Target: UPF0033 domain-containing protein, from the Terrabacteria group; the sequence shown may be one domain of it.

Target sequence: MTTVDAKGYSCPEPVIMLRKAMMAKDNEYTVLVDNTASRENVTRYAEHQGYTVSVSEADGVYTLICRK

Starting nanobody, numbered sequentially along the chain like the target: QVQLQESGGGLVAAGGSLRLSCAASGNISSIEATGWYRQAPGKERELVASIFSSGYLMYADSVKGRFTISRDNAKNTVYLAMASLKPEDTAVYYCAAGSLLFFLGDSDDDDLPAYWGQGTQVTVSS

Predicted complex (target, then binder):
């Protein structure tokens, strides 16, 4: 399981970080972001790459689970 | 609902410099990134440089160290300063804008930005 911790980053860095992790071509990625813009951007990117995204939120941190 | 207007193209000798401008108007609040694509004769359109709403910059490897993208927020204008130009840089240069997804350098040809300028010719003579 690959976790991309993008808390503290803003557009486009969380998407770039996920893109780098996806070079391993795994079936699942977990992305942590701390703002709604990053949540939306990472979700759109992951869906564009063919993943389904589940989002949960706790204490201002969004956890995005991207699965194929 | 977004208009992009390029200027600054032309003919320049190899080793020379040009600065392209892209003025944006209309409903620009939805723009996440602006960048420059180019298309050489007989080639596919390629992303050259991107500037994101955050100020983050990206460049194609072929132009790193020679091209600089910048933005003047007061004028809603994005610039591409091109230095050390080579004949291989000859192309029509297009300003483009839209979703950040199309300015990361790995999009399919079918995934293009929503907004485009009309293009400006850059010709670098040997």
């Amino acid at each position: 399981m690959t976790t991309v911790d993008a808390k503290g980053y803003s557009c486009p860095e969380p998407v770039i970080m996920l893109r780098k992790a996806m070079m391993a071509k795994d079936n699942e990625y977990t992305v942590l972001v701390d703002n709604t813009a990053s949540r939306e951007n990472v979700t759109r990117y992951a869906e564009h790459q063919g993943y389904t995204v589940s989002v949960s939120e706790a204490d201002g941190v969004y956890t995005l689970i991207c699965r194929k | 609902q977004v208009q992009l207007q390029e200027s600054g193209g032309g003919l320049v000798a190899a080793g020379g410099s040009l600065r392209l401008s892209c003025a944006a108007s209309g409903n620009i609040s939805s723009i996440e990134a602006t960048g420059w694509y180019r298309q050489a004769p007989g080639k596919e359109r390629e992303l050259v440089a991107s500037i994101f709403s955050s100020g983050y910059l990206m460049y194609a490897d072929s132009v790193k160290g020679r091209f600089t993208i910048s933005r003047d927020n007061a004028k809603n204008t994005v610039y591409l300063a091109m230095a050390s130009l080579k004949p291989e840089d000859t192309a029509v240069y297009y300003c483009a804008a839209g979703s950040l997804l199309f300015f990361l350098g790995d999009s399919d040809d079918d995934d293009l930005p929503a907004y485009w300028g009309q293009g400006t010719q850059v010709t670098v003579s040997s």

No measured binding data support what follows: the structures and the outcomes alike are computed predictions.

## Candidate 1

Four substitutions fall in the binder's CDR3 loop: Leu100Val, Gly105Leu, Asp108Pro and Asp109Pro. Predicted affinity increases greatly over the starting design, so this candidate becomes the parent sequence.

In the start, Leu100 lies against the target's Val15 and Asn41. Val100 instead meets the target's Cys11 and Pro12, as the whole binder shifts its pose. Gly105 has only a faint contact with the target's Arg19, whereas Leu105 covers Tyr45 and His48. Position 108 is free of steady contact before and after, and Pro109 just reaches His48. Leu101 and Leu104 both gain Val15. The shift has a price: Glu32 gives up its salt bridge with Arg44, and Asp111 loses His48. One plausible reason for the gain is the larger greasy surface, but the four changes cannot be separated.

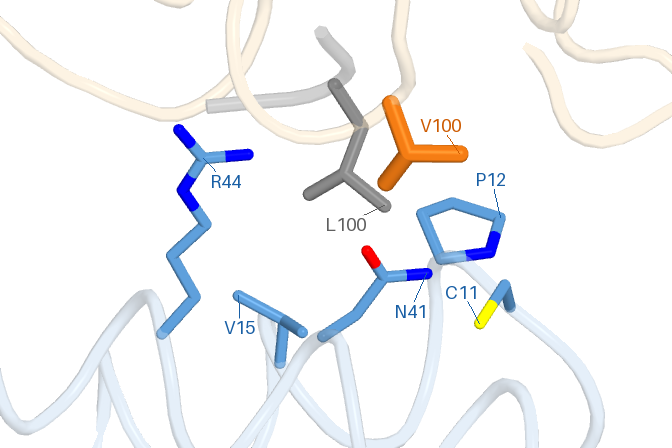
Close-up of Leu100Val, with the old side chain gray, the new one orange, and the target's Cys11, Pro12, Val15, Asn41 and Arg44 blue. The close-ups each come from a single predicted structure, whose polar contacts are dashed; the discussion ignores those that don't recur across predictions.

## Candidate 2

The next set is Ile28Leu in CDR1, Ser53Arg in CDR2, and Ser107Asp + Leu112Ser in CDR3. The combination is computed to be favorable, a plain improvement, and it is carried forward as the new parent sequence.

Positions 28 and 53 have no steady target contact in either version. Ser107 has none either, but Asp107 hydrogen-bonds to the target's His48 through both its backbone and its side chain. An acidic side chain is a natural partner for histidine, which may contribute to the gain. Leu112 had packed against Arg44, and Ser112 lets that contact go. Elsewhere, Glu32 gains a hydrogen bond to Asn41 and Val100 now touches Asn41, while Leu101 loses Val15.

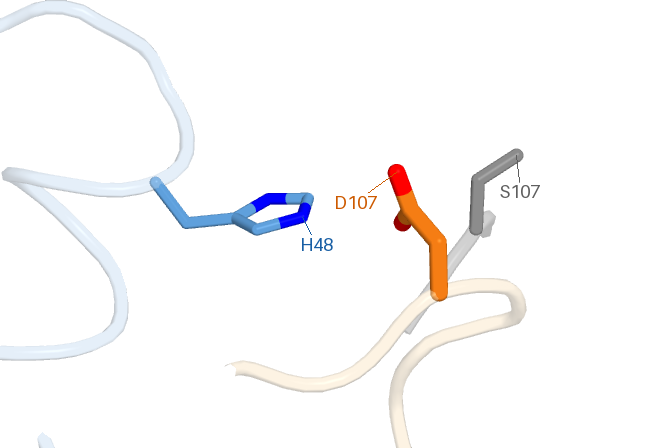
Close-up of Ser107Asp beside the target's His48.

## Candidate 3

A single CDR3 substitution, Asp111Phe, is tested alone. Predicted affinity decreases sharply, and the parent sequence stays as it was.

Asp111 makes only slight contact with the target's Arg44, and Phe111 makes none. The larger loss is next door in the loop, where both of Asp107's hydrogen bonds to His48 disappear. Exchanging a small acid for a bulky, uncharged ring may disturb the loop as well as remove a charge suited to Arg44.

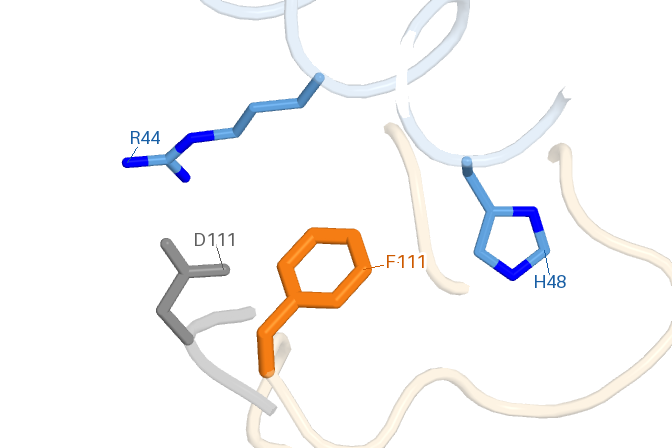
Close-up of Asp111Phe, with the target's Arg44 and His48.

## Candidate 4

This candidate joins three CDR2 substitutions, Phe52Leu + Ser54Arg + Tyr56Phe, to one in CDR3, Leu101Ala. It is computed to be strongly unfavorable, and the parent sequence is kept.

The model no longer places the binder reliably, so only the contacts at stake can be described. In the parent sequence, Phe52 rests on the target's Pro12, the side chain of Ser54 hydrogen-bonds to the backbone of Cys11, Tyr56 covers Pro12, Glu13 and Ile16, and Leu101 lies against Arg44 and Tyr45. Arginine is far larger than serine and may not fit where Ser54 sits, though any of the four changes could be responsible.

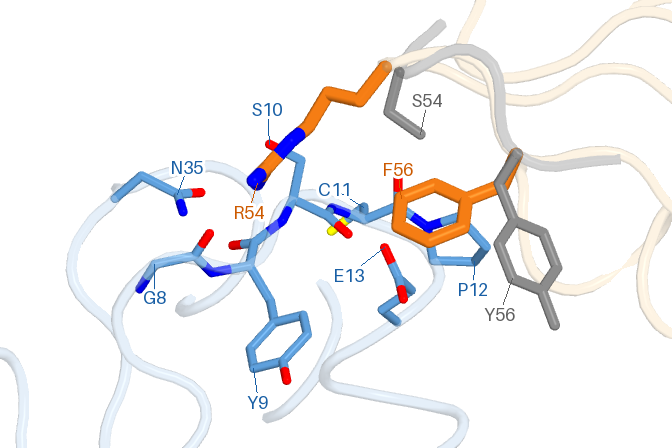
Close-up of Tyr56Phe and Ser54Arg, the variant laid onto the earlier design's pose, near the target's Gly8, Tyr9, Ser10, Cys11, Pro12, Glu13 and Asn35.

## Candidate 5

Here Tyr56Asp in CDR2 is combined with Val100Ala + Leu101Ile + Leu104Ala in CDR3. Predicted affinity falls by a large margin, leaving the parent sequence in place.

Again no dependable pose emerges. The parent's Tyr56 spans Pro12, Glu13 and Ile16 on the target; Val100 touches Cys11, Pro12 and Asn41; Leu101 meets Arg44 and Tyr45; and Leu104 reaches Pro12, Val15 and Ile16. Two alanines shrink the nonpolar surface, and Asp56 would put a negative charge near the target's Glu13, so a loss is unsurprising. The shares of each change remain unknown.

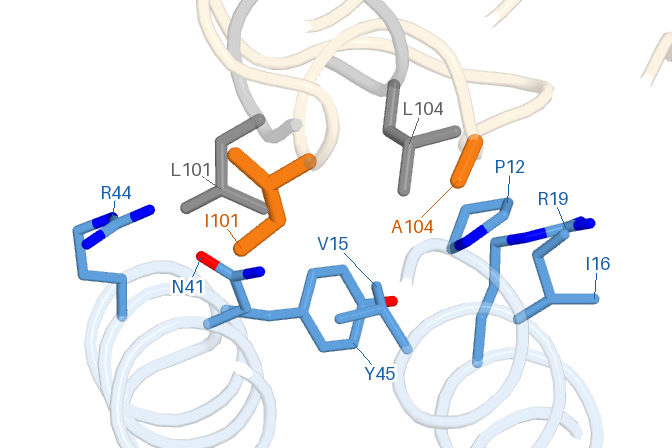
Close-up of Leu101Ile and Leu104Ala, with the target's Pro12, Val15, Ile16, Arg19, Asn41, Arg44 and Tyr45.

## Candidate 6

The substitutions are Thr34Met in CDR1 and Val100Leu + Phe102Leu + Asp107Glu in CDR3. Together they are computed to be unfavorable, a plain loss rather than a large one, and the parent sequence does not change.

Positions 34 and 102 have no steady contact with the target before or after. Leu100 keeps the neighbors of Val100: Cys11, Pro12 and Asn41. The visible difference is at 107, where Glu107 loses both hydrogen bonds to His48, although Asp111 gains one to the same residue. Glutamate has the same charge as aspartate but a longer side chain, which may fit this spot less well.

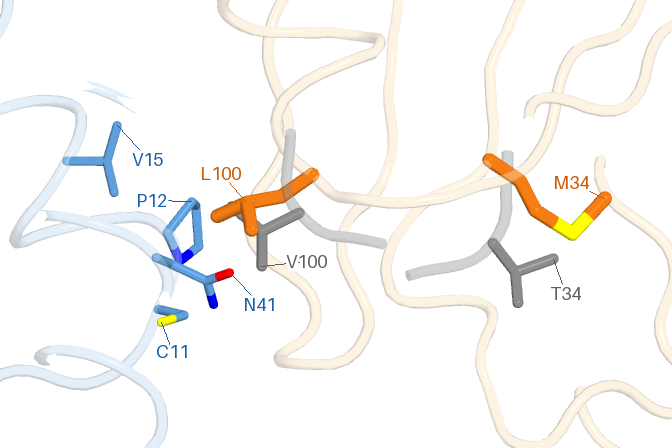
Close-up of Val100Leu and Thr34Met, with the target's Cys11, Pro12, Val15 and Asn41.

## Candidate 7

Tyr56Met in CDR2 accompanies Leu101Trp + Leu104Tyr + Asp107Lys in CDR3. Predicted affinity drops heavily, and the parent sequence is retained.

The binder's placement becomes uncertain, so the new contacts cannot be read. What is put at risk is clear: Tyr56 on Pro12, Glu13 and Ile16; Leu101 on Arg44 and Tyr45; Leu104 on Pro12, Val15 and Ile16; and Asp107's hydrogen bonds to His48. The two larger aromatic rings may overfill space that leucine suits, but the set does not isolate them.

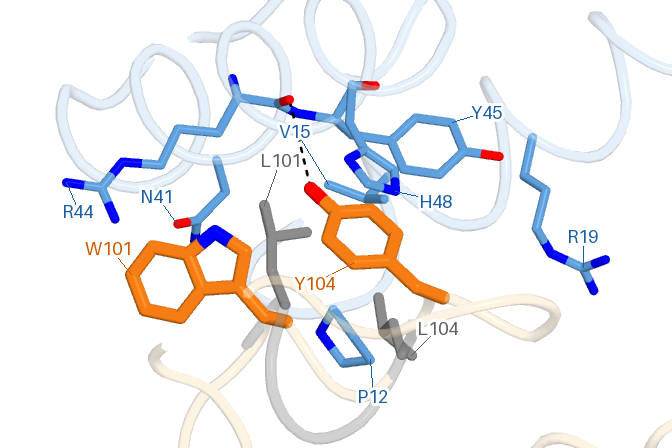
Close-up of Leu104Tyr and Leu101Trp, with the target's Pro12, Val15, Arg19, Asn41, Arg44, Tyr45 and His48.

## Candidate 8

One substitution near the end of CDR3, Pro113Phe, is made alone. It is computed to be favorable, a plain gain, and becomes the parent sequence.

Neither Pro113 nor Phe113 has a steady contact with the target. Around them the changes are mixed: Leu101 regains Val15, but Leu105 leaves His48 and Asp107 keeps only its backbone hydrogen bond to that residue. These contacts do not clearly explain the improvement. An indirect effect on the loop is possible.

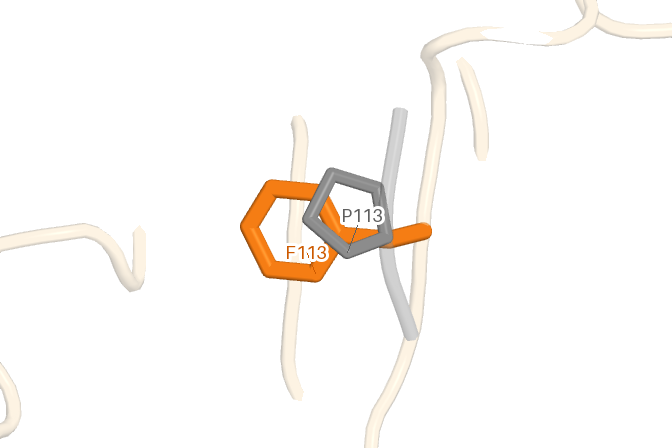
Close-up of Pro113Phe, with no target residue close enough to be drawn.

## Candidate 9

Glu32Phe in CDR1 is grouped with Leu105Ala + Asp107Met + Asp111Thr in CDR3. Predicted affinity decreases by a wide margin; the parent sequence stands.

No trustworthy pose is returned. In the parent sequence, Glu32 hydrogen-bonds to the target's Asn41, Leu105 packs against Tyr45, Asp107 holds His48 through its backbone, and Asp111 forms a salt bridge with Arg44. The set removes three acids, including the one paired with Arg44, and this loss of charge may weaken the fit to a partly basic surface.

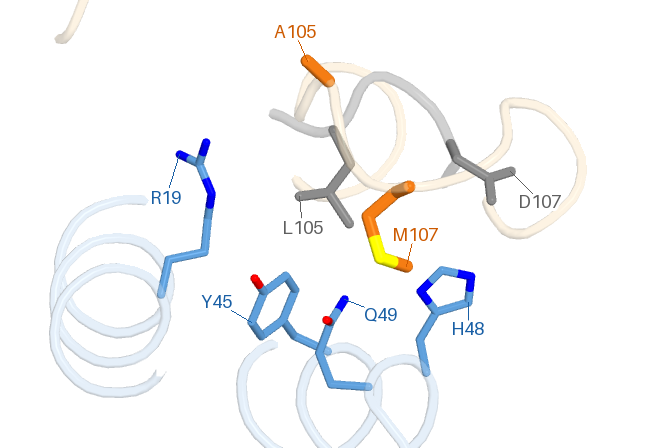
Close-up of Asp107Met and Leu105Ala, with the target's Arg19, Tyr45, His48 and Gln49.

## Candidate 10

The set is Glu32Tyr in CDR1 with Leu101Glu + Asp107Ala + Asp111Gly in CDR3. It is computed to be very unfavorable, so the parent sequence remains.

This time a shifted pose can be read. Tyr32 packs on the target's Ala37 and Asn41 and hydrogen-bonds to Glu40. Glu101 touches Arg44 and His48 but gives up Val15 and Tyr45, which Leu101 had covered. Ala107 and Gly111 lose the links to His48 and Arg44. Leu104 also loses Pro12, Val15 and its backbone hydrogen bond to Arg19. New contacts appear too: Phe52 with Cys11, Val100 with Val15, and an Asp106 salt bridge with Arg19. They evidently do not compensate, perhaps because a charged residue replaces a greasy one at 101.

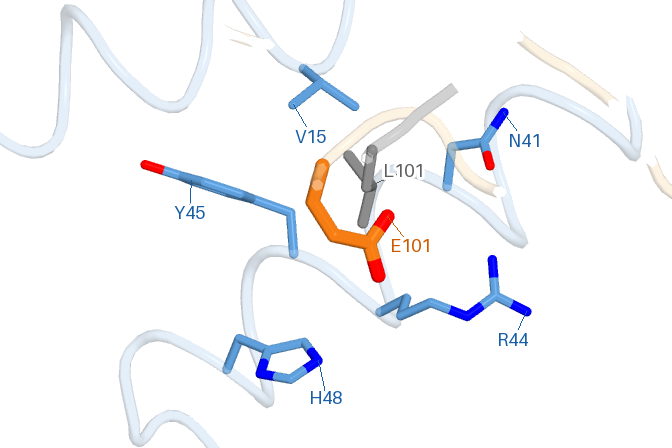
Close-up of Leu101Glu, with the target's Val15, Asn41, Arg44, Tyr45 and His48.

## Candidate 11

Phe52Trp, in CDR2, is tested by itself. Predicted affinity decreases strongly, and the parent sequence is unchanged.

Trp52 still packs on the target's Pro12 and adds Cys11, so the local contact actually grows. The costs lie in CDR3: Val100 and Leu104 lose Pro12, and Leu101 loses Val15, while Leu105 gains His48. Tryptophan's greater bulk may crowd the neighboring side chains away from Pro12.

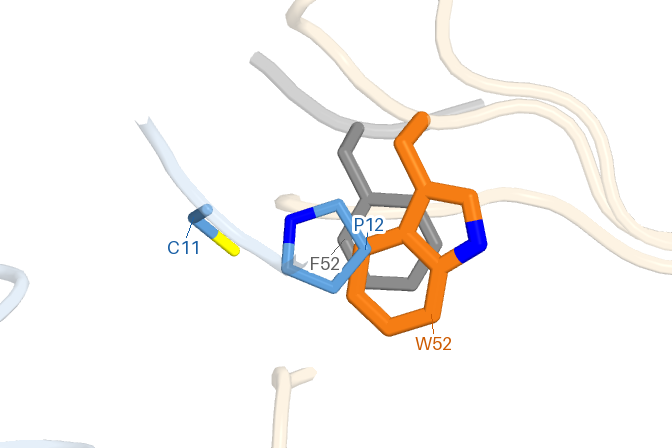
Close-up of Phe52Trp, with the target's Cys11 and Pro12.

## Candidate 12

Four substitutions span all three loops: Glu32Leu, Tyr56His, Leu101Met and Asp107Phe. The result is computed to be markedly unfavorable, and the parent sequence holds.

The binder cannot be placed with confidence. At stake are Glu32's hydrogen bond to Asn41, Tyr56's cover of Pro12, Glu13 and Ile16, Leu101's packing on Val15, Arg44 and Tyr45, and Asp107's backbone hydrogen bond to His48. Histidine is smaller and more polar than tyrosine, so it may cover the greasy part of this site less well, but no single change can be blamed.

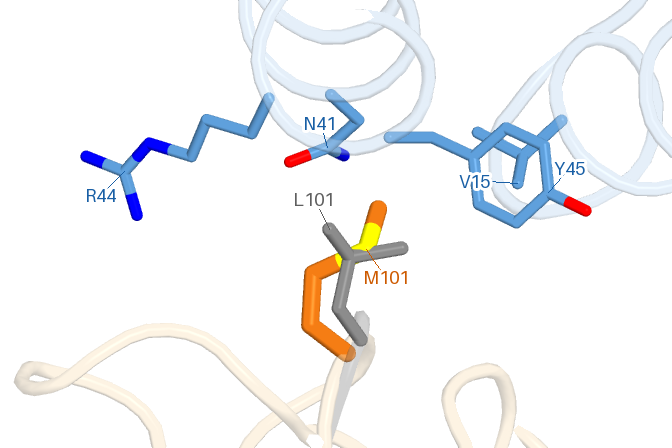
Close-up of Leu101Met, with the target's Val15, Asn41, Arg44 and Tyr45.

## Candidate 13

All four substitutions are in CDR3: Leu101Thr + Leu104Pro + Leu105Gly + Asp107Asn. Predicted affinity decreases by a large amount, and the parent sequence is kept.

The pose moves. Thr101 has only weak contact with the target's Val15 and Tyr45; Pro104 keeps the backbone hydrogen bond to Arg19 but none of the packing on Pro12, Val15 and Ile16; Gly105 no longer meets Tyr45; and Asn107 is left with a marginal touch on His48. Ser54, Tyr56 and Val100 also lose contacts, to Cys11, Glu13 and Pro12 respectively. Glu32 packing on Asn41 and Phe103 on Val15 and Ile16 are new. Losing three leucines at once probably strips away too much nonpolar surface.

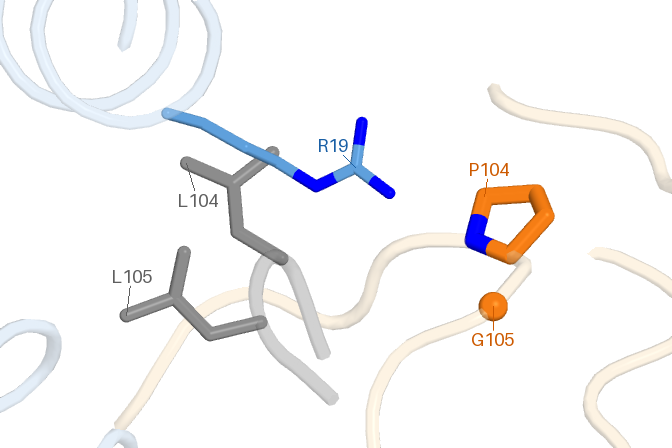
Close-up of Leu104Pro and Leu105Gly, the old binder laid onto the new pose, with the target's Arg19.

## Candidate 14

Val100Leu + Pro108Asp + Pro109Asp + Asp110Arg, all in CDR3, form the next set. It is computed to be highly unfavorable, and the parent sequence stays.

Leu100 keeps Cys11, Pro12 and Asn41 and even adds Val15. Asp108 loses a slight contact with His48, Asp109 keeps only a trace of Pro109's packing there, and position 110 touches nothing in either version. Glu32 gains a salt bridge with Arg44 and Leu105 gains His48, but Asp111 loses its own salt bridge with Arg44, Asp107 its backbone hydrogen bond, and Leu101 its contact with Val15. Replacing two rigid prolines with flexible, charged residues may unsettle the loop.

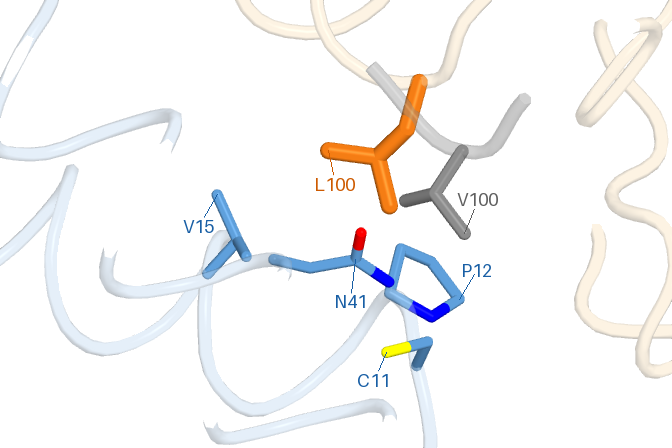
Close-up of Val100Leu, with the target's Cys11, Pro12, Val15 and Asn41.

## Candidate 15

Pro109Glu, in CDR3, stands alone. Predicted affinity decreases, plainly but not drastically, so the parent sequence is not replaced.

Glu109 still packs on the target's His48, and Leu105 gains that residue as well. In exchange, Asp107 loses its backbone hydrogen bond to His48 and Asp111 its salt bridge with Arg44. A flexible, charged side chain in place of rigid proline may alter how this acidic stretch of the loop settles.

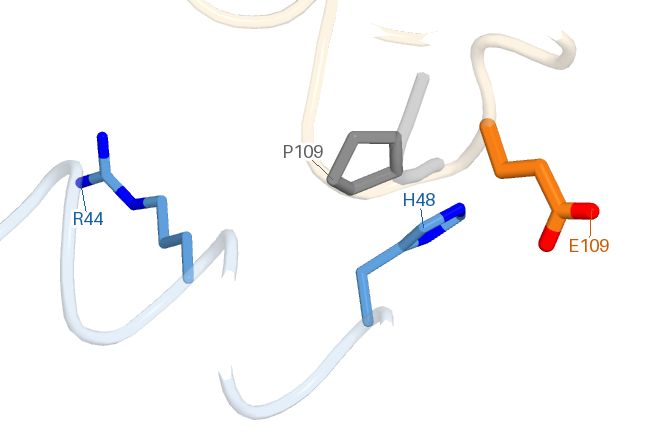
Close-up of Pro109Glu, with the target's Arg44 and His48.

## Candidate 16

Val100Leu is now made without companions. It is computed to be strongly unfavorable, and the parent sequence remains.

Leu100 packs on the same three target residues as Val100: Cys11, Pro12 and Asn41. No other contact changes, so the contacts alone do not account for the loss. Leucine's slightly greater size may strain a close fit.

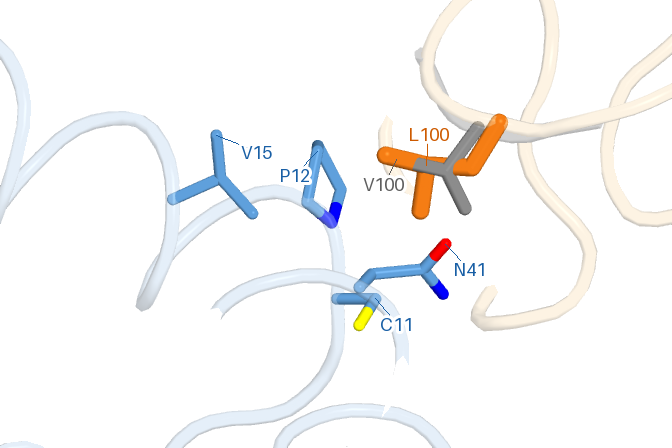
Close-up of Val100Leu, with the target's Cys11, Pro12, Val15 and Asn41.

## Candidate 17

The substitutions are Val100Leu + Asp107Thr + Pro108Asp + Pro109Asp, again in CDR3. Predicted affinity falls greatly, and the parent sequence is unchanged.

Leu100 keeps its three neighbors. Thr107 loses the backbone hydrogen bond to the target's His48, Asp108 loses its light contact there, and Asp109 retains only a little. Glu32 lets go of Asn41, Leu101 of Val15 and Leu104 of Pro12, while Leu105 gains His48 and Asp111 packs on Arg44. Val100Leu is already unfavorable alone, so it may well contribute; the shares of the others are unresolved.

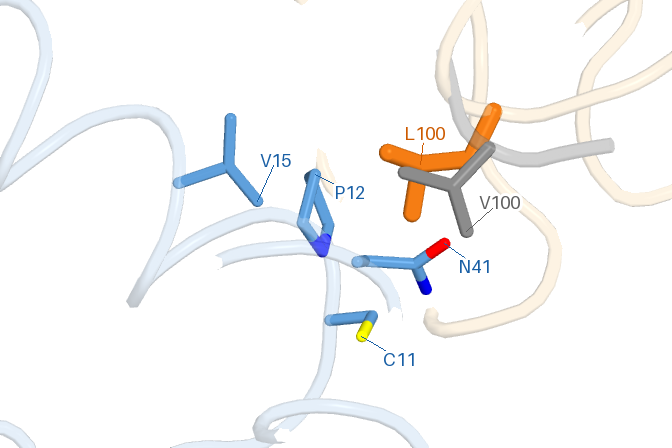
Close-up of Val100Leu, with the target's Cys11, Pro12, Val15 and Asn41.

## The best design and its lessons

The overall best is the parent sequence established by Pro113Phe, with a predicted affinity far above that of the start.

Final nanobody sequence: QVQLQESGGGLVAAGGSLRLSCAASGNLSSIEATGWYRQAPGKERELVASIFRSGYLMYADSVKGRFTISRDNAKNTVYLAMASLKPEDTAVYYCAAGSVLFFLLDDPPDDSFAYWGQGTQVTVSS

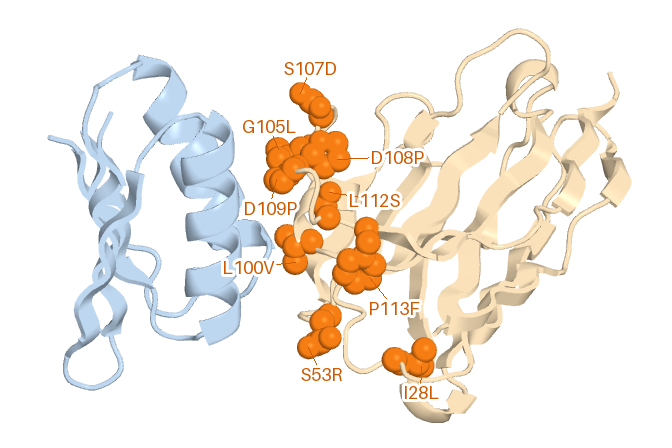
The whole final complex, with the target pale blue, the binder pale orange, and the side chains that differ from the start shown as orange spheres.

The predictions favor a binder that covers a greasy patch on this target and places acids beside its basic edge. Around Cys11, Pro12, Val15 and Ile16, they favor Phe52, Tyr56, Val100, Leu101 and Leu104. Two of these preferences are tested in isolation: Phe52 over tryptophan, and Val100 over leucine. At 56, 101 and 104, every replacement tried accompanies a large loss, but always within a group, so keeping tyrosine and the two leucines is sensible rather than proven. Leu105, which packs on Tyr45, rests on similar grouped evidence. Ser54, bonded to the backbone of Cys11, is challenged only once, in a group.

Toward Arg44 and His48, the predictions favor acidic residues and a well-held loop. Asp111 is clearly preferred to phenylalanine. Asp107 arrives in a successful group, and every group that replaces it does worse, even with glutamate. Glu32, near Asn41 and Arg44, is supported only by grouped changes. Pro109 is preferred to glutamate in a direct test, while Pro108 is judged only in groups. Phe113 helps without touching the target, a reminder that contacts do not explain everything.

What to avoid, on these predictions, is extra bulk at 52 or 100, a lost acid at 111, and a charge in place of Pro109. Trimming or charging the leucines at 101, 104 and 105 also looks risky, though the individual effects remain unseparated.